# Substitutions in a minibinder against a FAS1-like dehydratase domain

This site on a FAS1-like dehydratase domain-containing protein from a Chloroflexota bacterium poses a mixed chemical problem. A binder must meet the backbone hydrogen-bonding groups of an exposed strand, cover a largely hydrophobic helical surface beside it, and accommodate charged loops at the margins.

Target sequence: MSDDESLITPAMEAAIGTEGEARNVTVDKELVLRLMHALDEEDADLLAAVESGDTSYPIPTYALLTTSTSQRQLEVPDAPERALMAADAWEVKADIHLGDKLTIVPRLAEIQERIGGRVGHSLFIHHEWVYTNQDEVEVARVRRTVTHFQTRHTGE

Starting 73-residue minibinder: SLEKKLKRLKKKLEKVAKELAEENGDDDDEVEVDIKVGKGKITFKFLFFGDDSSTAEDVQKFYQKVFERVFFQ

Folding the sequences together gives this model.
């Protein structure tokens, strides 16, 4: 049962499915305007609505990207220190509006172990962030997969 | 259109990620951003960055720096 040295430890397995500390972000008019200007937004009705602070006008889904700095990754116990970035996927599920209060909850969604192959013994660690608004409606999910690997340097 | 704006955002993300990789001395890093929109899904793909000494914290910090720089340029 414990004959092989899997990279997955009991602490790591217990961490799968756990959630971390929520982060709270308000969809900010000035940040949204800055992004819209940077992207040369041309929709006059949209620009006027955002400039006036209209909280009932749907804003573009790309505005959610202003929240990326609030996506804290959970520490994964015993994970190999070396890592490479793999991929993010954003799934937007509902309209967003100025002044929305978003609660962003990180979770450790999945860990897949790979043995052999080009990089050798590795873990694919899947992080997830679930976004809900002030009405408890899920507006987005973000999944990030990071590859961890170990070049064996047993302590000399 | 939304597609045009996301294509422009893709270019900005790629440029900033390459600049940050160069500033870190990681000229071997490849950064590819692929943005797809459909049925409410947006996908970003970063194939590789960092080296074999990179940690999960470094990956997260790099990602955050990319978006911070895009929004404050």
């Amino acid at each position: 049962m414990s004959d092989d040295e899997s990279l997955i430890t009991p602490a790591m397995e217990a961490a799968i499915g756990t959630e971390g500390e929520a982060r709270n972000v308000t969809v900010d008019k000035e940040l949204v305007l800055r992004l819209m200007h940077a992207l040369d937004e041309e929709d006059a009705d949209l620009l006027a609505a955002v400039e006036s602070g209209d909280t009932s006008y749907p804003i573009p889904t790309y505005a959610l990207l202003t929240t990326s700095t609030s996506q804290r990754q959970l520490e994964v116990p015993d994970a190999p220190e070396r890592a490479l970035m793999a991929a993010d996927a954003w799934e937007v599920k509902a309209d967003i509006h100025l002044g929305d209060k978003l609660t962003i909850v990180p979770r450790l969604a999945e860990i897949q172990e790979r043995i052999g192959g080009r990089v050798g013994h590795s873990l694919f660690i899947h992080h997830e962030w679930v976004y809900t608004n002030q009405d408890e409606v899920e507006v987005a999910r973000v999944r990030r997969t990071v590859t961890h690997f170990q070049t064996r340097h047993t302590g000399e | 259109s939304l597609e045009k704006k996301l294509k422009r955002l893709k270019k900005k993300l790629e440029k900033v990620a390459k600049e940050l990789a160069e500033e870190n001395g990681d000229d071997d890093d490849e950064v590819e951003v692929d943005i797809k929109v459909g049925k409410g899904k947006i996908t970003f793909k970063f194939l590789f960055f960092g080296d074999d000494s990179s940690t999960a914290e470094d990956v997260q910090k790099f990602y955050q720096k990319v978006f911070e720089r895009v929004f404050f340029q």

All structures and binding effects here are computational predictions, and none is measured.

In the starting model, binder strand 2 pairs with the target backbone through I42, F44 and F46. Binder helix 1 lies against target L39, Y62 and L65, forming salt bridges to target D40 and E41. Helix 2 runs from target A83 to target L35 and T66. Each trial modifies the best design so far and is compared with it.

## Trial 1: G40N

G40N leaves predicted binding essentially unchanged and is not kept. In this binder loop, both residues form a backbone hydrogen bond with target V92, an interaction that needs no particular side chain.

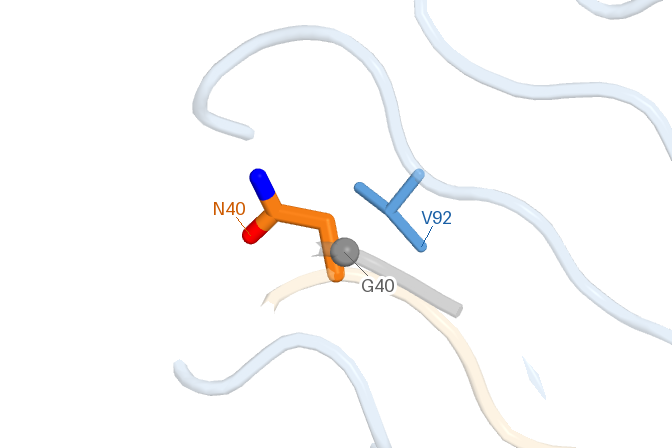
G40N beside target V92, with the old side chain gray, the new one orange and target residues blue, as in all close-ups. Dashes in these pictures mark polar contacts in a single prediction; only those that persist from model to model count as bonds in the text.

## Trial 2: F71I

F71I is predicted to strengthen binding and is carried forward. On helix 2, phenylalanine touches target L35, L65 and T66, whereas isoleucine keeps only T66. Binder F67, however, gains contact with target W90. The smaller side chain may let the helix settle more comfortably.

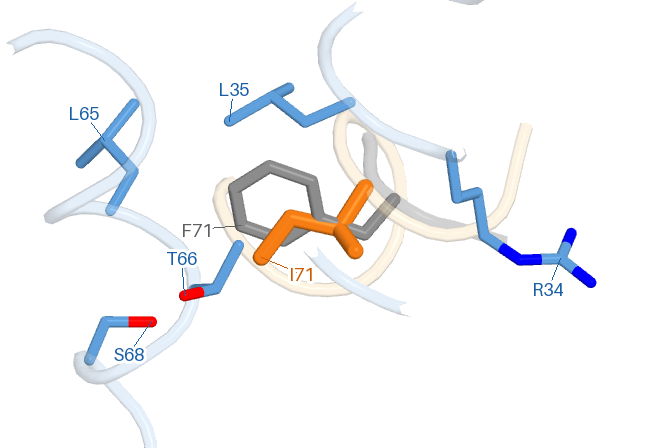
F71I with target R34, L35, L65, T66 and S68.

## Trial 3: L2F, K12V, F72M

L2F, K12V and F72M are predicted to be tolerated, without gain, and are not kept. On helix 1, F2 makes no steady contact, while V12 loses lysine's hydrogen bond to the target A38 backbone. Binder R8 also loses its bond to target L39. On helix 2, M72 keeps target R34 but leaves L31. These contacts appear dispensable here.

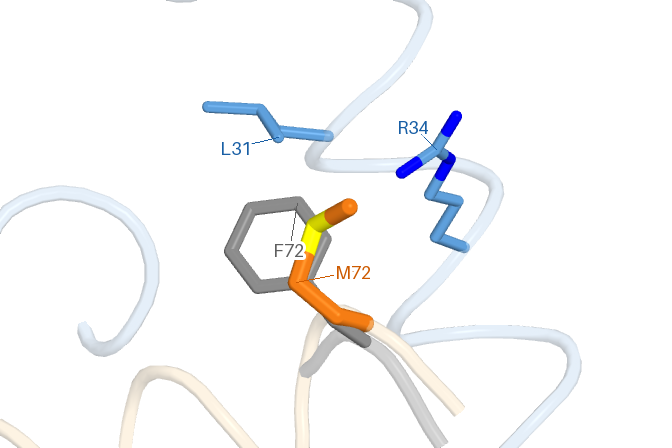
F72M with target L31 and R34.

## Trial 4: F49E, Q60L

With F49E and Q60L, computed binding stays about level, and neither is retained. Position 49 on strand 2 trades packing against target M85 and R118 for contact with L84 and a salt bridge to R118. The charge pairing may merely offset the lost aromatic surface. Either residue at binder position 60 rests on target Q73.

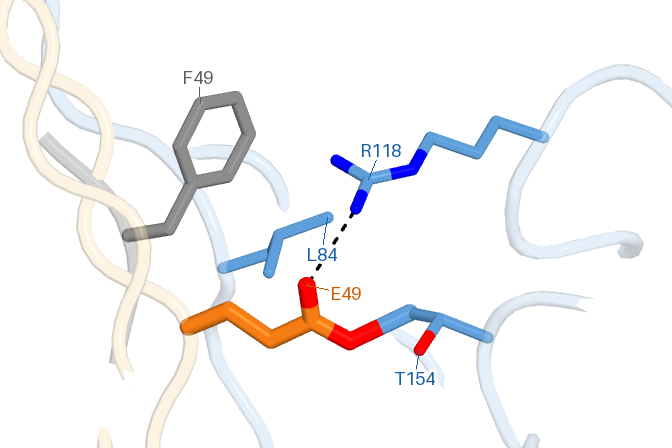
F49E with target L84, R118 and T154, the old binder overlaid on the new pose.

## Trial 5: K5Y, D52V

K5Y and D52V make little difference to predicted binding and are set aside. Binder Y5 still lies against target E41 and Y62, replacing the E41 salt bridge with hydrogen bonds to E41 and the E42 backbone. In the binder loop, V52 gives up a salt bridge to target R152. Such exposed ion pairs may contribute little because water competes for them.

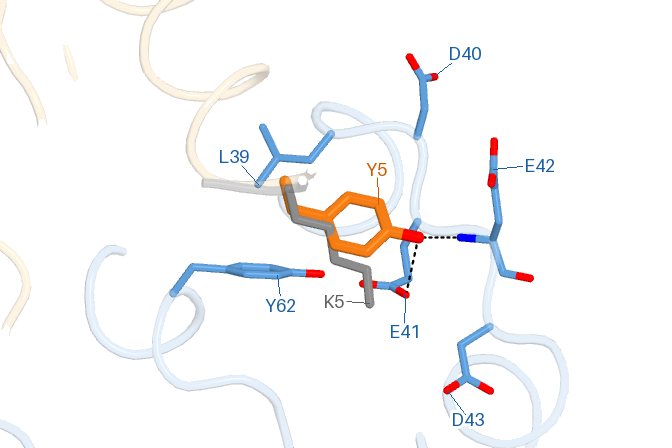
K5Y with target L39, D40, E41, E42, D43 and Y62.

## Trial 6: K12L, F44I

K12L with F44I comes out ahead in the prediction, and both are carried forward. Binder L12 replaces a hydrogen bond to target A38 with light nonpolar contact to A38 and L39. On strand 2, I44 gives up phenylalanine's packing against target L65 and W90 but makes a backbone bond with D88. Binder I71 now reaches target L65. Isoleucine's preference for strands may help, although neither substitution is tested alone.

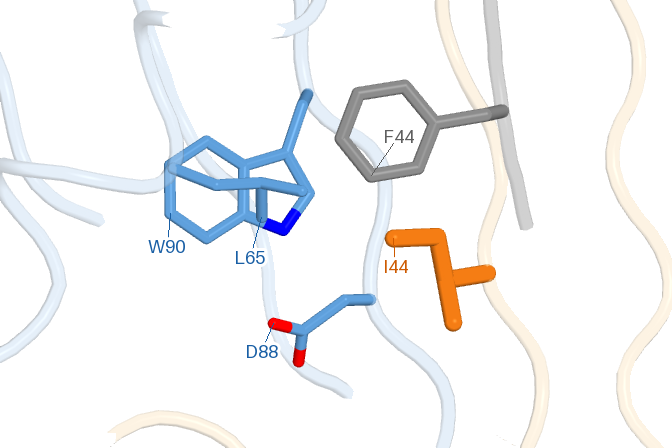
F44I with target L65, D88 and W90, the old binder superimposed on the new pose.

## Trial 7: L2M, R8K, V31A

Predicted binding is unchanged by L2M, R8K and V31A, so none is kept. Binder M2 sits more firmly on target Y62. K8 loses arginine's hydrogen bonds to the target L39 and D40 backbone, and its salt bridge moves from E42 to D40. Either cation seems to suit this acidic loop. Position 31 on strand 1 makes no lasting target contact.

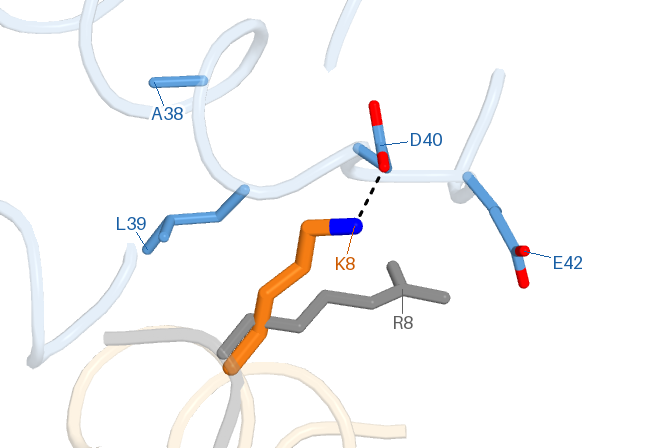
R8K with target A38, L39, D40 and E42.

## Trial 8: A56H, V70L

A56H and V70L are predicted to weaken binding and are dropped. On helix 2, H56 hydrogen-bonds to target Q73 but loses alanine's backbone bond with E81. Binder D52 and S54 also lose bonds to target R82 and A83, suggesting that histidine displaces the adjoining binder loop. Position 70 only shifts a faint contact from target L35 to A38.

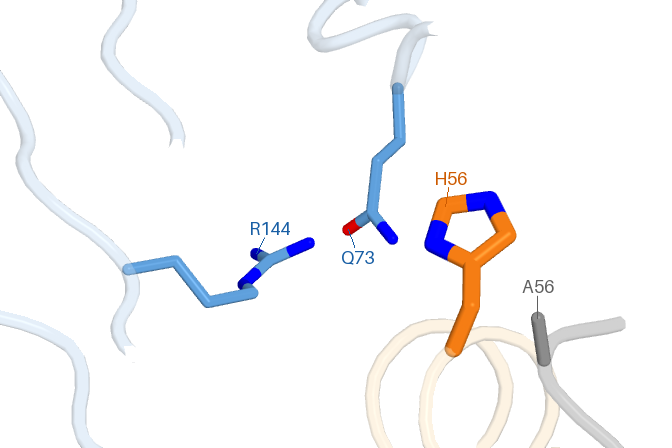
A56H with target Q73 and R144, the old binder overlaid on the new pose.

## Trial 9: K41I, S53I, Q60L

Computed binding goes up with K41I, S53I and Q60L, and all three are carried forward. On strand 2, I41 keeps contact with target E91 and adds A89, while binder I44 now reaches target L65. Loop residue I53 makes no steady contact, and L60 stays on target Q73. Binder R8 loses its backbone-directed hydrogen bonds and salt bridge. Better nonpolar packing along the strand is a plausible, but not isolated, cause.

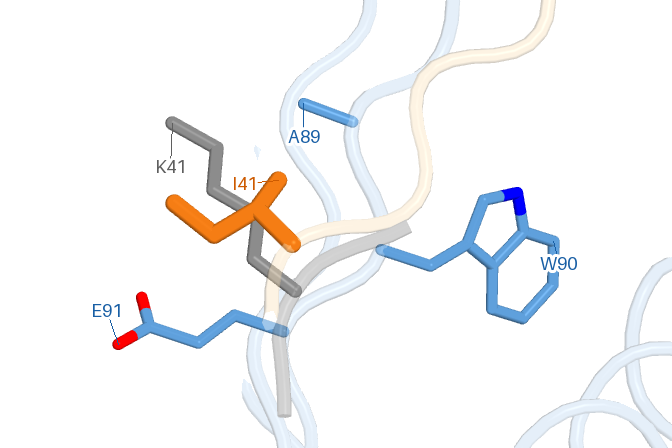
K41I with target A89, W90 and E91.

## Trial 10: I44G, F72M

I44G with F72M is predicted to be severely damaging and is discarded. The variant cannot be placed reliably on the target, so its contacts are unknown. Beforehand, binder I44 touches target L65 and pairs with D88, while F72 lies on target L31 and T69. Because F72M is tolerated in trial 3, glycine is the likelier cause: it removes a hydrophobic side chain and tends to destabilize strands.

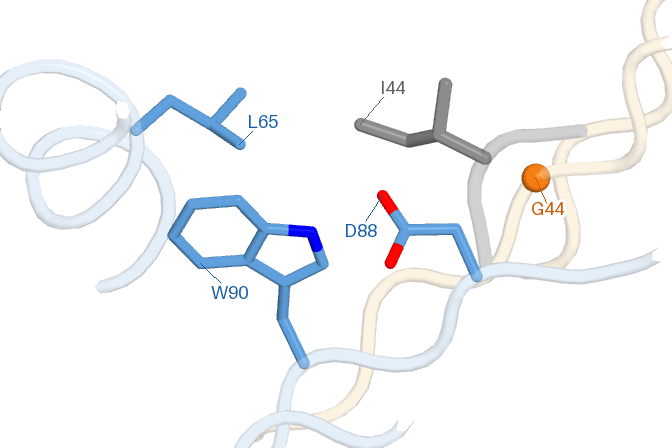
I44G with target L65, D88 and W90.

## Trial 11: I41V, L47I, A56E

I41V, L47I and A56E come out behind in the prediction and are not kept. Binder V41 preserves the contacts with target A89 and E91. Further along strand 2, I47 only grazes target M85, where leucine covers L84 and M85. E56 reaches target Q73 and H148 but loses the backbone bond with E81. Either loss could explain the decline.

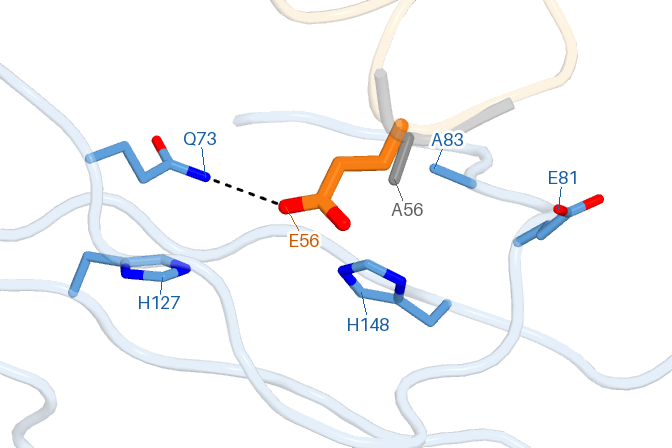
A56E with target Q73, E81, A83, H127 and H148.

## Trial 12: L2V, I42Y, A56S

With L2V, I42Y and A56S, computed binding falls sharply, and all are dropped. Binder Y42 keeps its backbone pairing with target W90, packs against Y62 and W90, and hydrogen-bonds to the Y62 backbone. However, its neighbors I41 and I44 lose target A89 and L65, suggesting that the ring shifts the strand. V2 leaves target Y62, and the bonds from binder positions 54 and 56 to target A83 and E81 disappear. The damage cannot be assigned to one substitution.

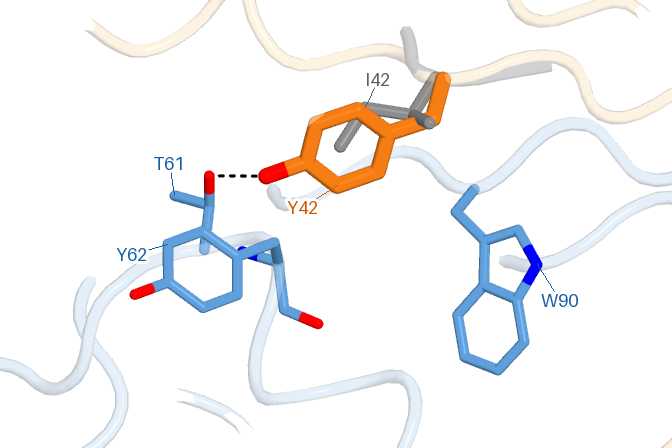
I42Y with target T61, Y62 and W90.

## Trial 13: V16A, V59Q, Y63L

V16A, V59Q and Y63L are predicted to be advantageous together and are carried forward. On helix 2, Q59 keeps valine's contact with target A83 and adds a hydrogen bond to its backbone. L63 gives up tyrosine's bond to target D88 and only brushes A86 and R144. Position 16 on helix 1 stays off the interface. The new bond, or reduced bulk at position 63, may account for the gain.

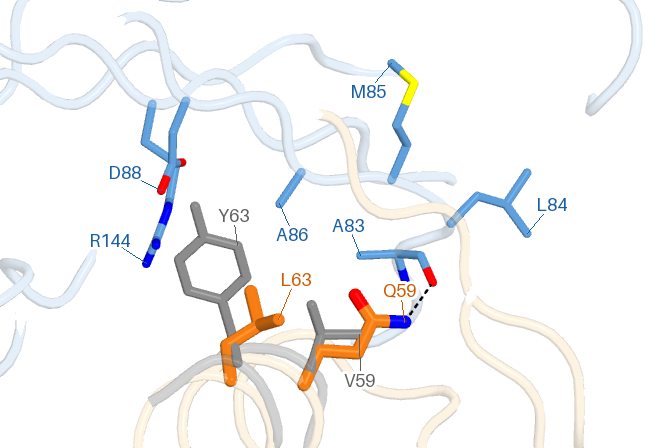
Y63L and V59Q with target A83, L84, M85, A86, D88 and R144.

## Trial 14: K45F, S54L

K45F and S54L leave computed binding about the same and are not adopted. On strand 2, F45 keeps target A87 but loses M85. Loop residue L54 exchanges a backbone bond with target A83 for slight contact with E81, R82 and A83. New contacts from binder T43 and I53 to target A89 and R82 may compensate.

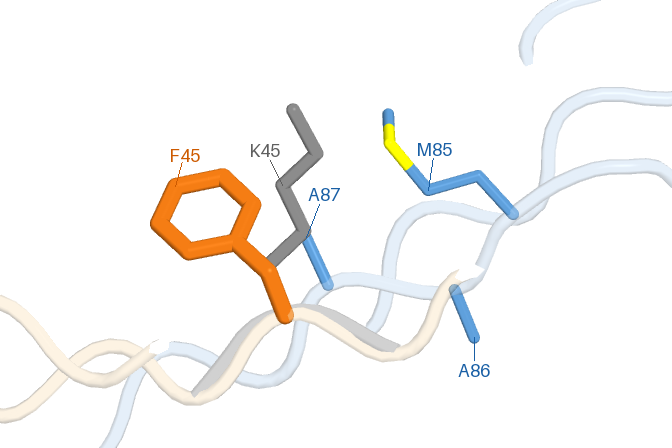
K45F with target M85, A86 and A87.

## Trial 15: F48T, F72Y

The pair F48T and F72Y is predicted to be neutral and is not kept. On strand 2, T48 loses the backbone bond with target L84, while Y72 keeps target L31 but leaves T69. This end of the strand pairing appears forgiving.

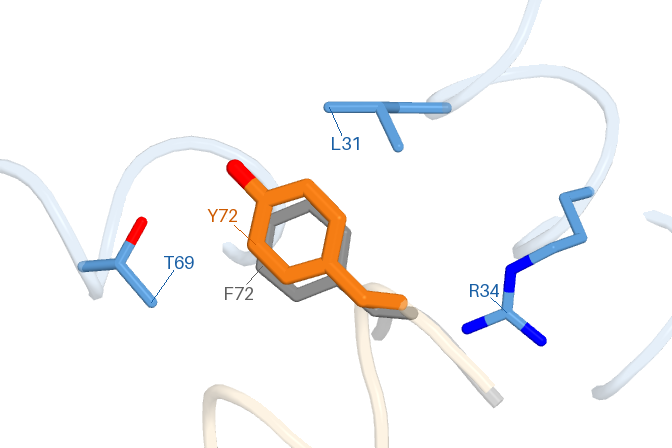
F72Y with target L31, R34 and T69.

## Trial 16: L2M, L60Q

With L2M and L60Q, predicted binding is improved, and both are carried forward. Flexible M2 rests on target Y62, which leucine only grazes. Q60 restores the starting residue and still touches target Q73. L2M brings no gain in trial 7, and the opposite change at position 60 accompanies a gain in trial 9, so the benefit may depend on the surrounding sequence.

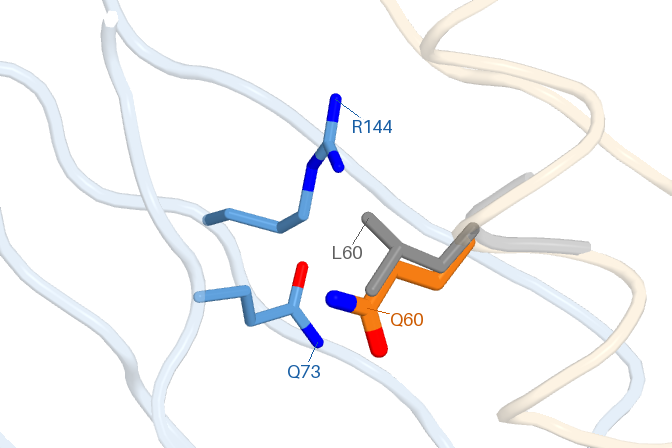
L60Q with target Q73 and R144.

## Trial 17: Q73N

Q73N has no clear effect on predicted binding and is not retained. This is the binder's terminal residue, and either amide barely reaches target R34, so shortening it probably costs little.

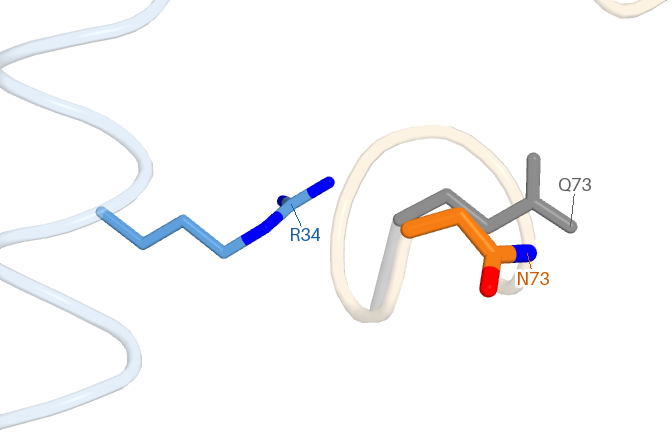
Binder Q73N with target R34.

## Trial 18: Q59V, E68S

Q59V and E68S reduce predicted binding and are dropped. Binder V59 loses the hydrogen bond to the target A83 backbone and only skims A83 and A86. Position 68 on helix 2 remains in marginal contact with target T69. Together with trial 13, this suggests that glutamine's amide is useful at position 59.

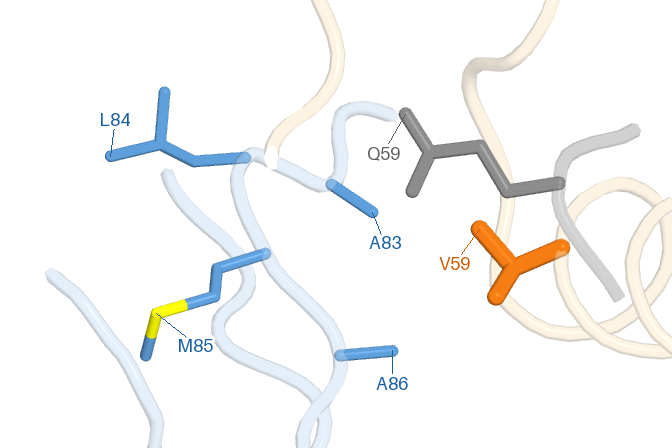
Q59V with target A83, L84, M85 and A86.

## Trial 19: K45F, A56L

Computed binding goes down with K45F and A56L, and neither is kept. Binder F45 again loses target M85. L56 gains packing against target A83, M85 and V146, but its backbone bond with E81 disappears, as do those from binder F48 and S54 to target L84 and A83. Since K45F is tolerated in trial 14, crowding by leucine is the likelier explanation.

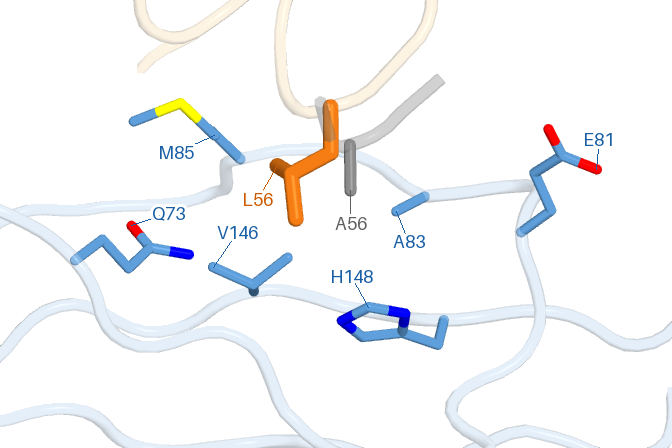
A56L with target Q73, E81, A83, M85, V146 and H148.

## The resulting design

The best design overall comes from trial 16 and carries L2M, K12L, V16A, K41I, F44I, S53I, V59Q, Y63L and F71I. Its modelled interface is confident, and its predicted binding is far better than that of the start.

Final sequence: SMEKKLKRLKKLLEKAAKELAEENGDDDDEVEVDIKVGKGIITIKFLFFGDDISTAEDQQKFLQKVFERVIFQ

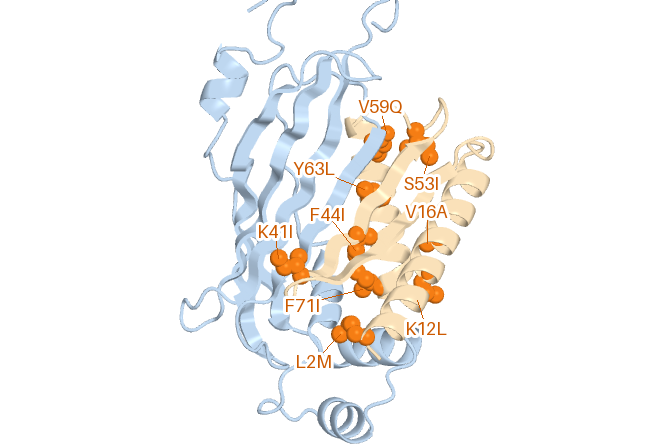
The final complex, with the target pale blue, the binder pale orange and side chains that differ from the start as orange spheres.

## What this target wants from a binder

The predictions favor a strand whose positions 42, 44 and 46 pair with the backbone of target W90, D88 and A86. Isoleucine suits binder positions 41, 42 and 44, and leucine at 47 covers target L84 and M85.

On helix 1, the favored design places M2, L9 and L12 against target Y62, L65, L39 and A38, with K5 and R8 near the acidic loop. On helix 2, it uses alanine at 56 beside target E81, glutamine at 59 to reach the A83 backbone, leucine at 63, and isoleucine at 71 against target L31, L65 and T66. Only F71I shows its predicted benefit in isolation.

The predictions argue against glycine at 44, tyrosine at 42 and anything larger than alanine at 56, although each is tested alongside other substitutions. They favor moderately sized side chains that preserve backbone pairing over bulkier ones that add contacts while displacing their neighbors.